# Varying a nanobody against ribosomal protein S30

The surface this nanobody covered was mostly a run of β-strands, with a loop and part of a helix along one side. It mixed exposed aromatic rings with acidic and basic side chains, and it offered stretches of backbone for hydrogen bonding. It belonged to the 30S ribosomal protein S30 from Cyclobacteriaceae, and the sequence used may be a single domain of that protein.

Target sequence: MNYTENYKGIKIDVQAPQVDLPDGVQAQIRKAIDKLSRFTNSINAIDLYFNISGTGKTAERILGMRVGVPGPDVFSEERGKDRWNTMLRAVTDKNIRQLQKDK

Starting nanobody: QLQLVESGGGLVQAGGSLRLSCTASGFASSMGWFRQGPGKEREFVASILGASGFKYYADSVKGRFTISRDNAKNTLYLQMNSLKSEDTAVYYCAARAAPSSGLYRSEDYYDYWGKGTRVTVSS

Backbone model:
Amino acid sequence: MNYTENYKGIKIDVQAPQVDLPDGVQAQIRKAIDKLSRFTNSINAIDLYFNISGTGKTAERILGMRVGVPGPDVFSEERGKDRWNTMLRAVTDKNIRQLQKDK
Amino acid sequence: QLQLVESGGGLVQAGGSLRLSCTASGFASSMGWFRQGPGKEREFVASILGASGFKYYADSVKGRFTISRDNAKNTLYLQMNSLKSEDTAVYYCAARAAPSSGLYRSEDYYDYWGKGTRVTVSS
């Protein structure tokens, strides 16, 4: 499932080509953006990628997030078997940490 | 240790095209191209990030350069069209082996580097 949304002036682009995202993931993405916005008010875009690599017992979830800002953009990726919402929180926190390094 | 070997550099007239290749000795999560022109610092050109395959470009090359990747061959490509004299540089392949977070336009994001391939654009 793929979608785009404008949320508080931020363009959200979600690519989930092989994944049925759980109900409420959109609300969790908006929460992630609200959290990121506490650390910078210059976000103009969020790119998200949800996919599954492999099959059966070896399958892993992949979640990537890019935070578009004027200047140096940040990107984080999680890979593993956790729930999508847990992984979304993890990439959000990784990106917050990177946004704070230059301050 | 990941090894990166660039090829495809050469002499080309302004307005012309070249395709650069970079063969990696193994899998890399993110890969990109940087370049260093005469008397300049090395600068970001383009990257492909993580499993998403999201592609990002420096403003100076948008619309003229296309980055692509063949994961089966562990090979990164840069198609350079409408070349200008200011594109004259040594072009470096760069890779981040493991999935990670960071400022992907910065050299510090990348762990492994090729030796570079020289591109000269004549007027």
């Amino acid at each position: 499932m793929n979608y785009t949304e404008n949320y508080k002036g931020i363009k959200i682009d979600v690519q989930a080509p092989q994944v049925d995202l759980p109900d409420g993931v959109q609300a969790q993405i908006r929460k992630a953006i609200d959290k990121l916005s506490r650390f910078t008010n210059s976000i103009n875009a969020i790119d998200l990628y949800f996919n599954i690599s492999g099959t059966g017992k070896t399958a892993e979830r992949i979640l990537g997030m890019r935070v578009g800002v004027p200047g140096p953009d940040v990107f984080s990726e999680e890979r593993g078997k956790d729930r999508w919402n847990t992984m979304l929180r993890a990439v959000t926190d990784k990106n917050i940490r990177q946004l704070q390094k230059d301050k | 240790q990941l090894q990166l070997v660039e090829s495809g550099g050469g002499l080309v007239q302004a307005g012309g095209s070249l395709r650069l290749s970079c063969t990696a000795s193994g899998f890399a999560s993110s890969m990109g191209w940087f370049r260093q022109g005469p008397g300049k610092e090395r600068e970001f050109v383009a990257s492909i990030l993580g499993a998403s395959g999201f592609k990002y470009y420096a403003d100076s090359v948008k619309g003229r350069f296309t980055i692509s990747r063949d994961n089966a061959k562990n090979t990164l490509y840069l198609q350079m069209n409408s070349l200008k004299s200011e594109d004259t540089a040594v072009y470096y392949c760069a890779a981040r082996a493991a999935p990670s977070s960071g400022l992907y336009r910065s050299e510090d994001y990348y762990d492994y580097w090729g030796k570079g391939t020289r591109v000269t654009v004549s007027s």

Residues are numbered sequentially along each chain, not by an antibody scheme. All structures here were computed, so every effect on binding is a prediction rather than a measurement.

At the start, two binder segments made the contacts. In the first, L49 rested on target F75, A51 on target I62 and S52 on target Y49, while F54 and Y56 covered target D47, L48, Y49 and R66 between them. The second, S101 through R105, ran along target P72 through S76. Each variant was built on the best design so far, called the working design, and compared with it.

## F54Y/Y56W

After F54Y/Y56W, the binder showed a large predicted loss in affinity relative to the starting design. Binder F54 had lain across target D47, L48 and Y49, and binder Y56 had hydrogen-bonded to target D47 and R66. The changes added a hydroxyl to one ring and replaced the other with a bulkier indole. Crowding was plausible, but the variant could not be placed reliably on the target, and neither change was kept.

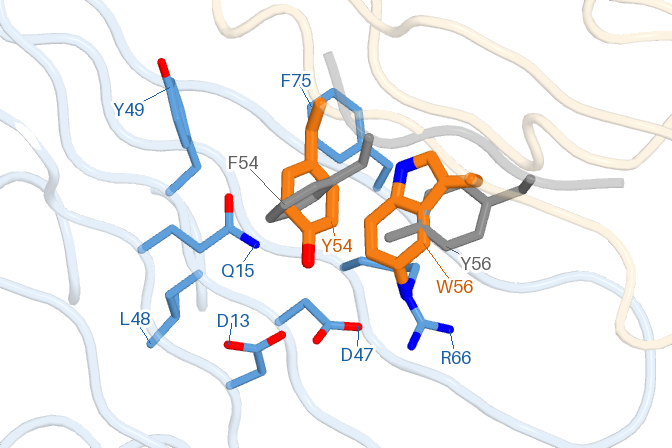
F54Y/Y56W, with old side chains in gray, new ones in orange and target residues, including D47, L48, Y49 and R66, in blue. Each close-up shows one of several predicted models, with close polar atoms joined by dashes; the text counts only contacts that most of the models share.

## S52L

For S52L, the computed binding verdict was unfavorable. The binder's small serine had sat against target Y49, whereas the leucine variant had no dependable bound arrangement. Leucine often suits an aromatic neighbor, but here it may have lacked room. Serine stayed.

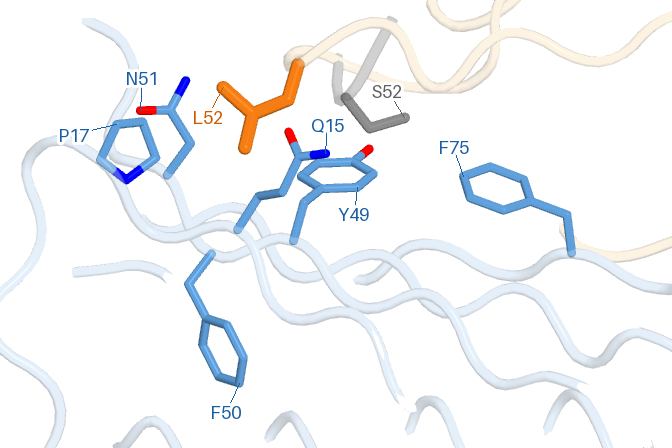
S52L beside target Q15, P17, Y49, F50, N51 and F75.

## G50L

In silico, G50L sharply lowered affinity for the target. Binder G50 had only grazed target F75 and E77, yet replacing it left the binding mode uncertain. A glycine with little contact can still matter, because it fits tight spaces and allows unusual backbone angles. Either role could explain this loss, and the change was dropped.

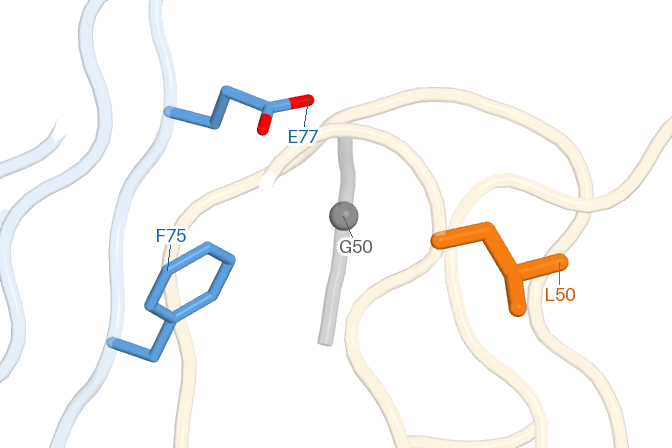
G50L laid onto the earlier design's pose, with target F75 and E77.

## S52G/S100A

Relative to the working design, S52G/S100A was predicted to bind better. Glycine at binder position 52 merely brushed target Y49, where serine had packed against it. Binder A100, like the serine before it, hardly met target F75, S76 and E77.

Nearby, binder S101 gained a hydrogen bond to target S76 but lost its packing on target K94, and binder Y104 eased away from target V74 and F75. These mixed shifts did not clearly explain the gain or show which change caused it. Both changes entered the working design.

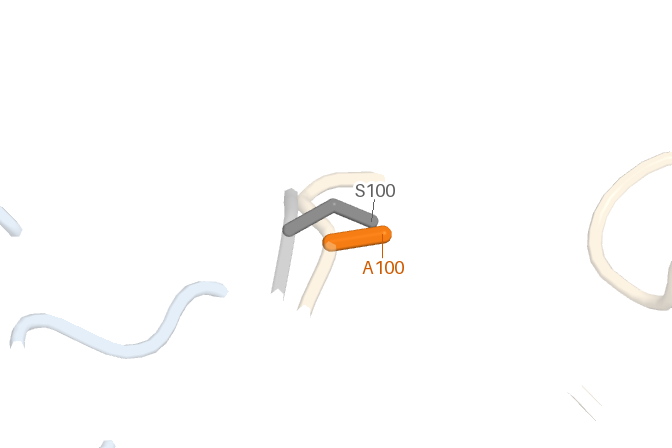
S100A, with no target residue close enough to be drawn.

## Y56W/P99T

Predicted affinity following Y56W/P99T turned out much lower. Binder Y56 had leaned on target D47 and R66 and hydrogen-bonded to D47, while binder P99 had only skimmed target E77 and R79. No trustworthy complex emerged. Tryptophan removed the bonding hydroxyl, and losing proline may have loosened the loop. The pair was set aside.

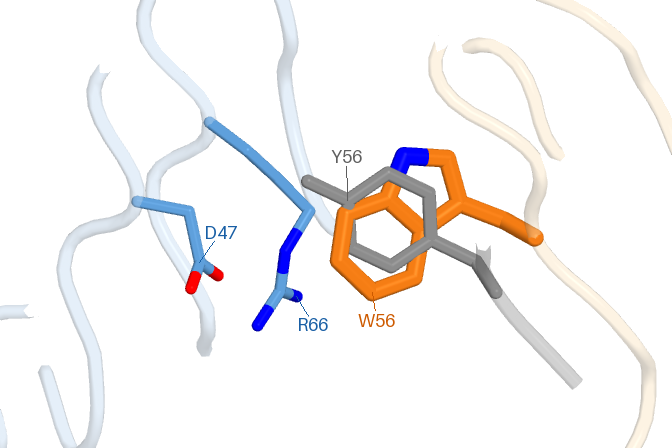
Y56W next to target D47 and R66.

## Y56R/S101G

With Y56R/S101G, the binder showed a steep drop in modeled affinity and no settled position on the target. Arginine at binder position 56 could in principle pair with target D47, but it would also bring positive charge toward target R66. Glycine removed the side chain of binder S101, a residue that had hydrogen-bonded to target S76 and Q98. Either could have hurt, and neither was retained.

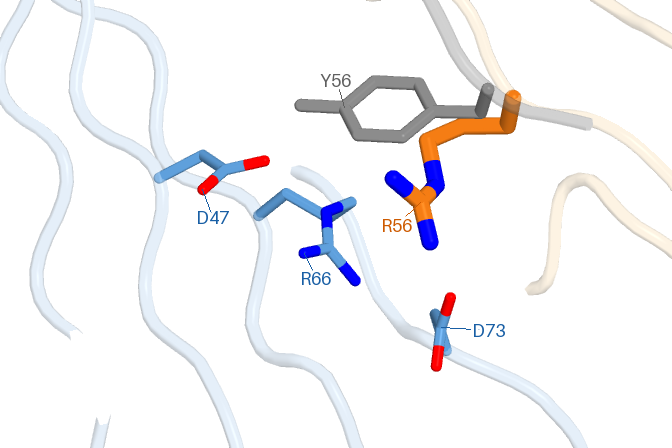
Y56R among target D47, R66 and D73.

## L49N/G50M

The predicted verdict on L49N/G50M was strongly unfavorable. Binder L49 had made a hydrophobic contact with target F75, a job for which polar asparagine is poorly suited. Methionine added bulk where binder G50 had lightly touched target Y49, F75 and E77, echoing G50L. Without a credible bound structure these remained inferences, and the working design stood.

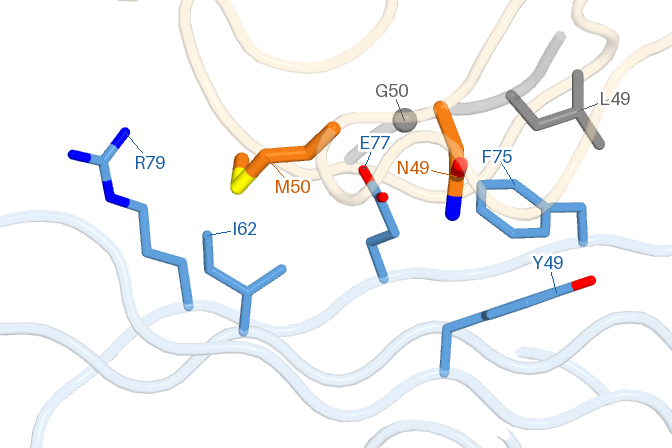
L49N/G50M with target Y49, I62, F75, E77 and R79.

## L49W/Y104E

By computation, L49W/Y104E greatly weakened binding, leaving no reliable view of the new contacts. Tryptophan may have been too large for the place binder L49 occupied against target F75. Binder Y104 had packed on target R66 and D73 and hydrogen-bonded to D73, so glutamate both removed a ring and risked repelling that aspartate. The variant was discarded.

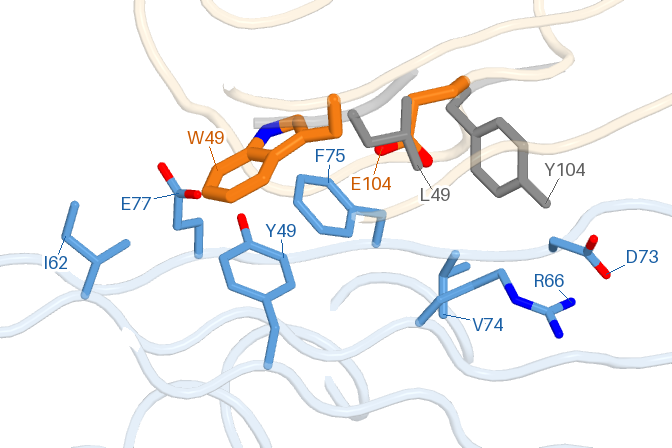
L49W/Y104E laid onto the earlier design's pose, with target residues including R66, D73, V74 and F75.

## S101D/Y104V

Compared with the working design, S101D/Y104V was expected to bind far worse. Binder S101 had hydrogen-bonded to target S76 and Q98, and a charged aspartate side chain cannot donate such bonds. Valine lacked the reach and hydroxyl that binder Y104 had brought to target R66 and D73. The variant's placement was too uncertain to check either explanation, and it went no further.

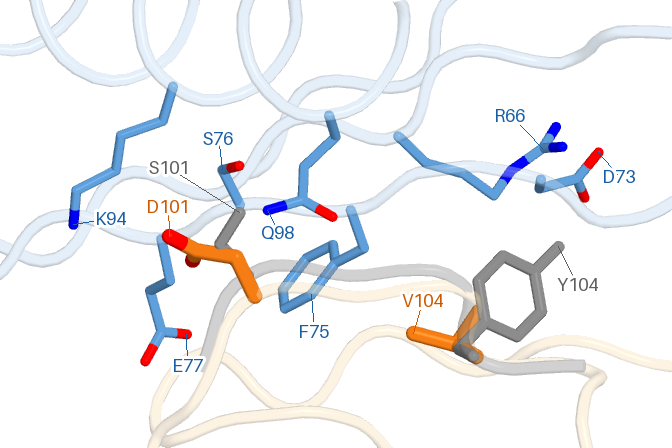
S101D/Y104V near target R66, D73, S76, K94 and Q98.

## G53A/Y56W

Modeled affinity following G53A/Y56W came out far lower, with no convincing complex. Binder G53 had made only glancing contact with target Q15, while binder Y56 had engaged target D47 and R66. Every pairing containing Y56W had now fared badly, which cast suspicion on tryptophan, although it was never tested alone. Both changes were left behind.

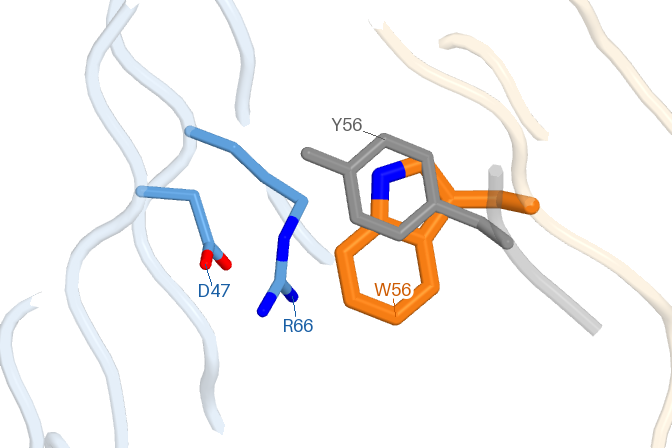
Y56W alongside target D47 and R66.

## G52I/G102H

After G52I/G102H, the binder suffered a large predicted loss in affinity, and its bound position was unresolved. Isoleucine put bulk near target Y49, as the unfavorable S52L had done. Binder G102 had formed a backbone-to-backbone hydrogen bond with target F75, and a histidine side chain may have obstructed that close approach. Both glycines stayed.

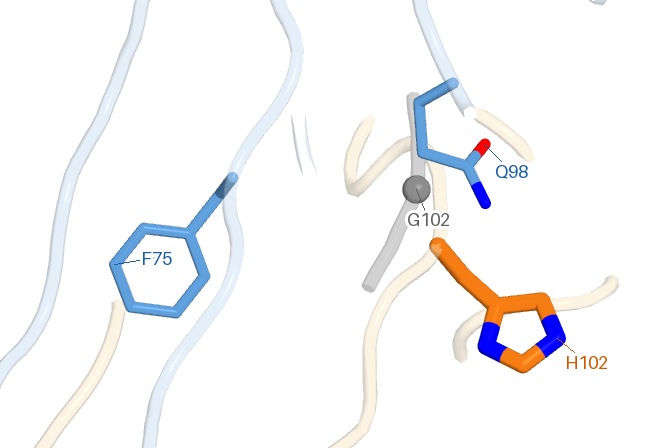
G102H with target F75 and Q98.

## F54T/L103K

For F54T/L103K, the modeled binding verdict was unfavorable. Binder F54 had spanned target D13, Q15, D47, L48 and Y49, but threonine reached only Y49. Lysine at binder position 103 preserved leucine's packing on target P72 and V74.

Elsewhere, binder G52 gained a backbone hydrogen bond to target E77, and binder S101 and Y104 settled against target Q98 and F75, respectively. The lost aromatic coverage may have outweighed these additions, though the changes were not separated. Neither was adopted.

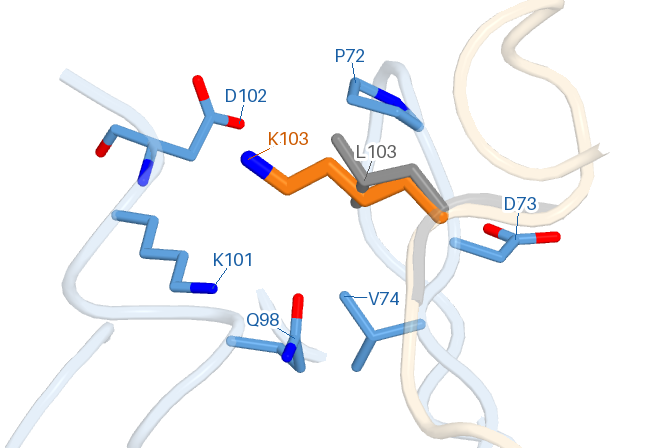
L103K near target P72, D73, V74, Q98, K101 and D102.

## L103R

In silico, L103R raised affinity for the target. Leucine had rested on target P72 and V74. Arginine gave up V74, kept P72 and hydrogen-bonded to the backbone of target Q98 and K101, around the end of a helix. Backbone carbonyls are often exposed at such sites, and arginine's long stem and hydrogen-donating tip probably let it pack and bond at once.

Binder A51, A100 and Y104 also gained packing on target Y49, F75 and V74, respectively. L103R joined S52G/S100A in the working design.

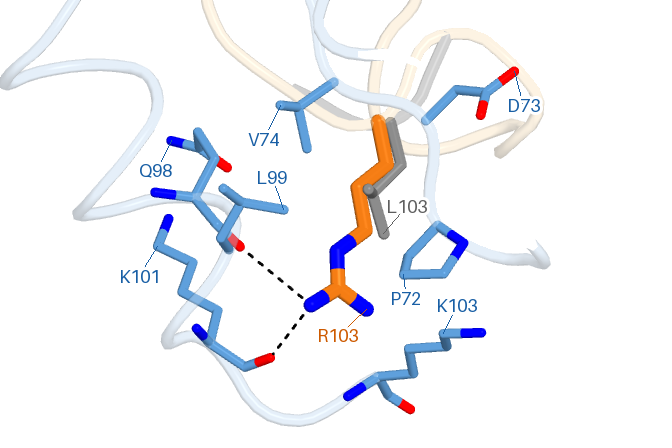
L103R with target residues including P72, V74, Q98, L99 and K101.

## Y56E/R96K

Relative to the working design, Y56E/R96K was predicted to bind more tightly. Binder Y56 had hydrogen-bonded to target D47 and R66. Glutamate stayed against R66 and formed a salt bridge with it, at the price of sitting near the like charges of target D47 and D73. Binder F54 gained packing on target R66 and F75, while binder A51 lost a backbone hydrogen bond to target Y49.

Binder position 96 had no steady target contact with either side chain. The salt bridge was therefore a plausible source of the gain, but an indirect effect of R96K could not be excluded. Both were carried forward.

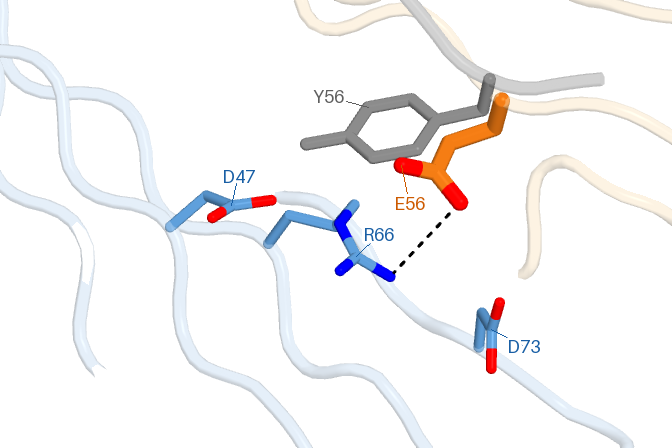
Y56E among target D47, R66 and D73.

## L49N/S101D

Computed affinity following L49N/S101D turned out much lower, with no well-defined complex. Binder L49 had been lying against target R66 and F75, and binder S101 had both touched and hydrogen-bonded to target S76. The changes may have spoiled a hydrophobic contact and a polar one together. Each had appeared in an earlier losing pair, and neither was kept.

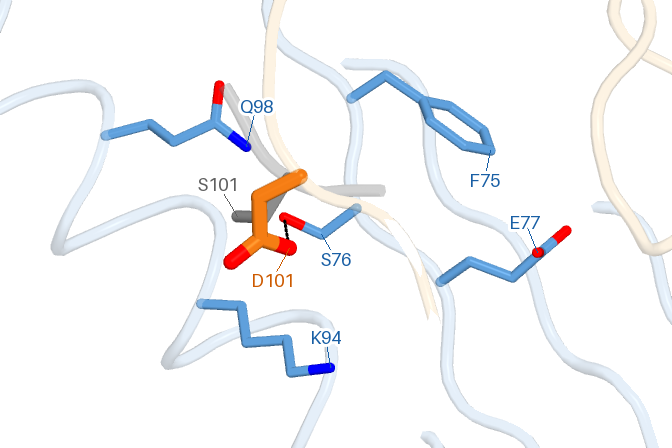
S101D beside target F75, S76, E77, K94 and Q98.

## F54L/A100Y

After F54L/A100Y, the binder showed a predicted loss in affinity relative to the working design. Leucine at binder position 54 held on to target D47, Y49 and F75 but lost L48 and R66. Tyrosine at binder position 100 kept the backbone hydrogen bond with target E77, while its packing moved from target F75 to E77. Binder A51 traded packing on target Y49 for a backbone hydrogen bond. Reduced coverage at position 54 was again a possible cause, and the pair was dropped.

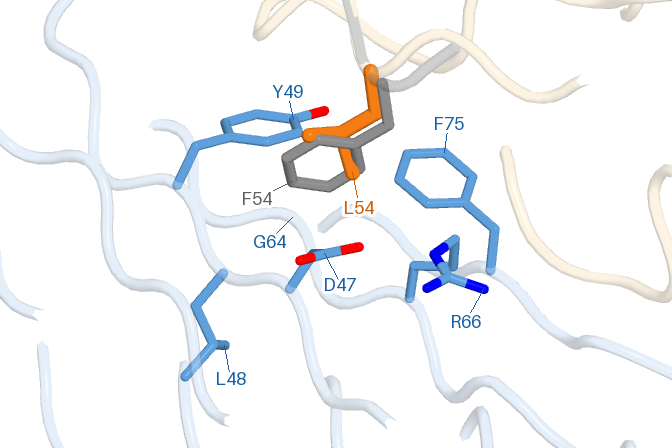
F54L with target D47, L48, Y49, G64, R66 and F75.

## G102M/Y104N

The computed verdict on G102M/Y104N was heavily unfavorable. Methionine added a side chain where binder G102 had paired with the backbone of target F75. Asparagine was probably too short to replace binder Y104, which had covered target R66, D73, V74 and F75 and hydrogen-bonded to R66 and D73. The new contacts could not be established, and the working design remained as it was.

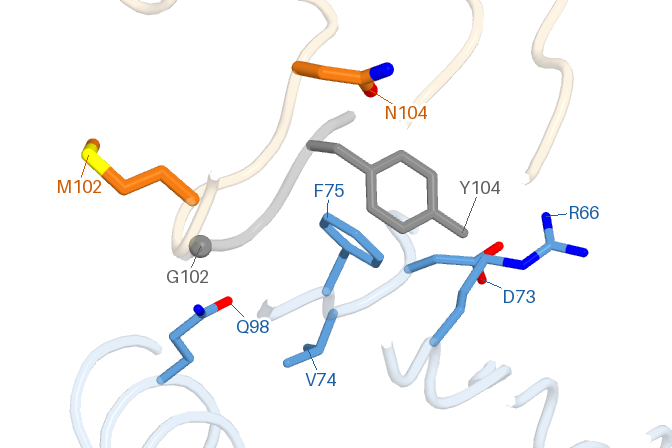
G102M/Y104N near target R66, D73, V74, F75 and Q98.

## The final design

The best design overall carried S52G/Y56E/R96K/S100A/L103R. It was predicted to bind far better than the start, and its interface was modeled with confidence.

Final nanobody: QLQLVESGGGLVQAGGSLRLSCTASGFASSMGWFRQGPGKEREFVASILGAGGFKEYADSVKGRFTISRDNAKNTLYLQMNSLKSEDTAVYYCAAKAAPASGRYRSEDYYDYWGKGTRVTVSS

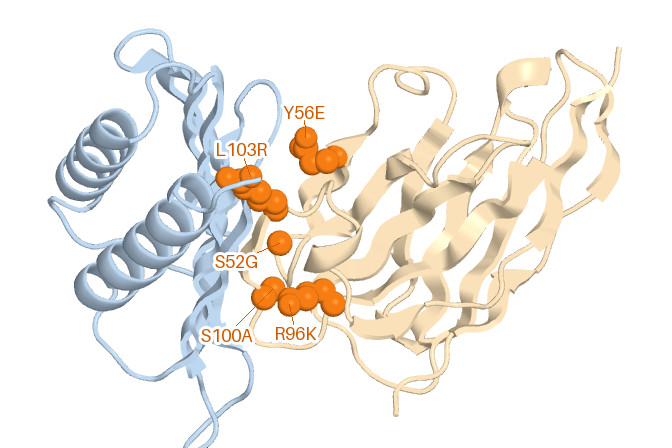
The whole final complex, with the target in pale blue, the binder in pale orange and side chains that differ from the start as orange spheres.

## What this target wants from a binder

The predictions favored hydrophobic cover over the target's strands: leucine at binder position 49 against target R66 and F75, alanine at 51 against target Y49 and I62, and a broad phenylalanine at 54 across target D47 through Y49. They also favored small residues at binder positions 100 to 102, where A100 and G102 bonded to the backbone of target E77 and F75, and S101 hydrogen-bonded to target S76.

Around that core, the preferred design matched polar groups to specific partners. Binder E56 paired with target R66, binder R103 reached the backbone of target Q98 and L99, and binder Y104 offered both a ring and hydrogen bonds to target R66 and D73. Binder R105 formed a salt bridge with target D73 and binder S29 hydrogen-bonded to target E77, though neither was varied.

The clearest thing to avoid in the predictions was bulk at binder positions 50 and 52. Paired changes gave less direct warnings against large side chains at 102, tryptophan or arginine at 56, smaller side chains at 54, and replacing binder L49, S101 or Y104.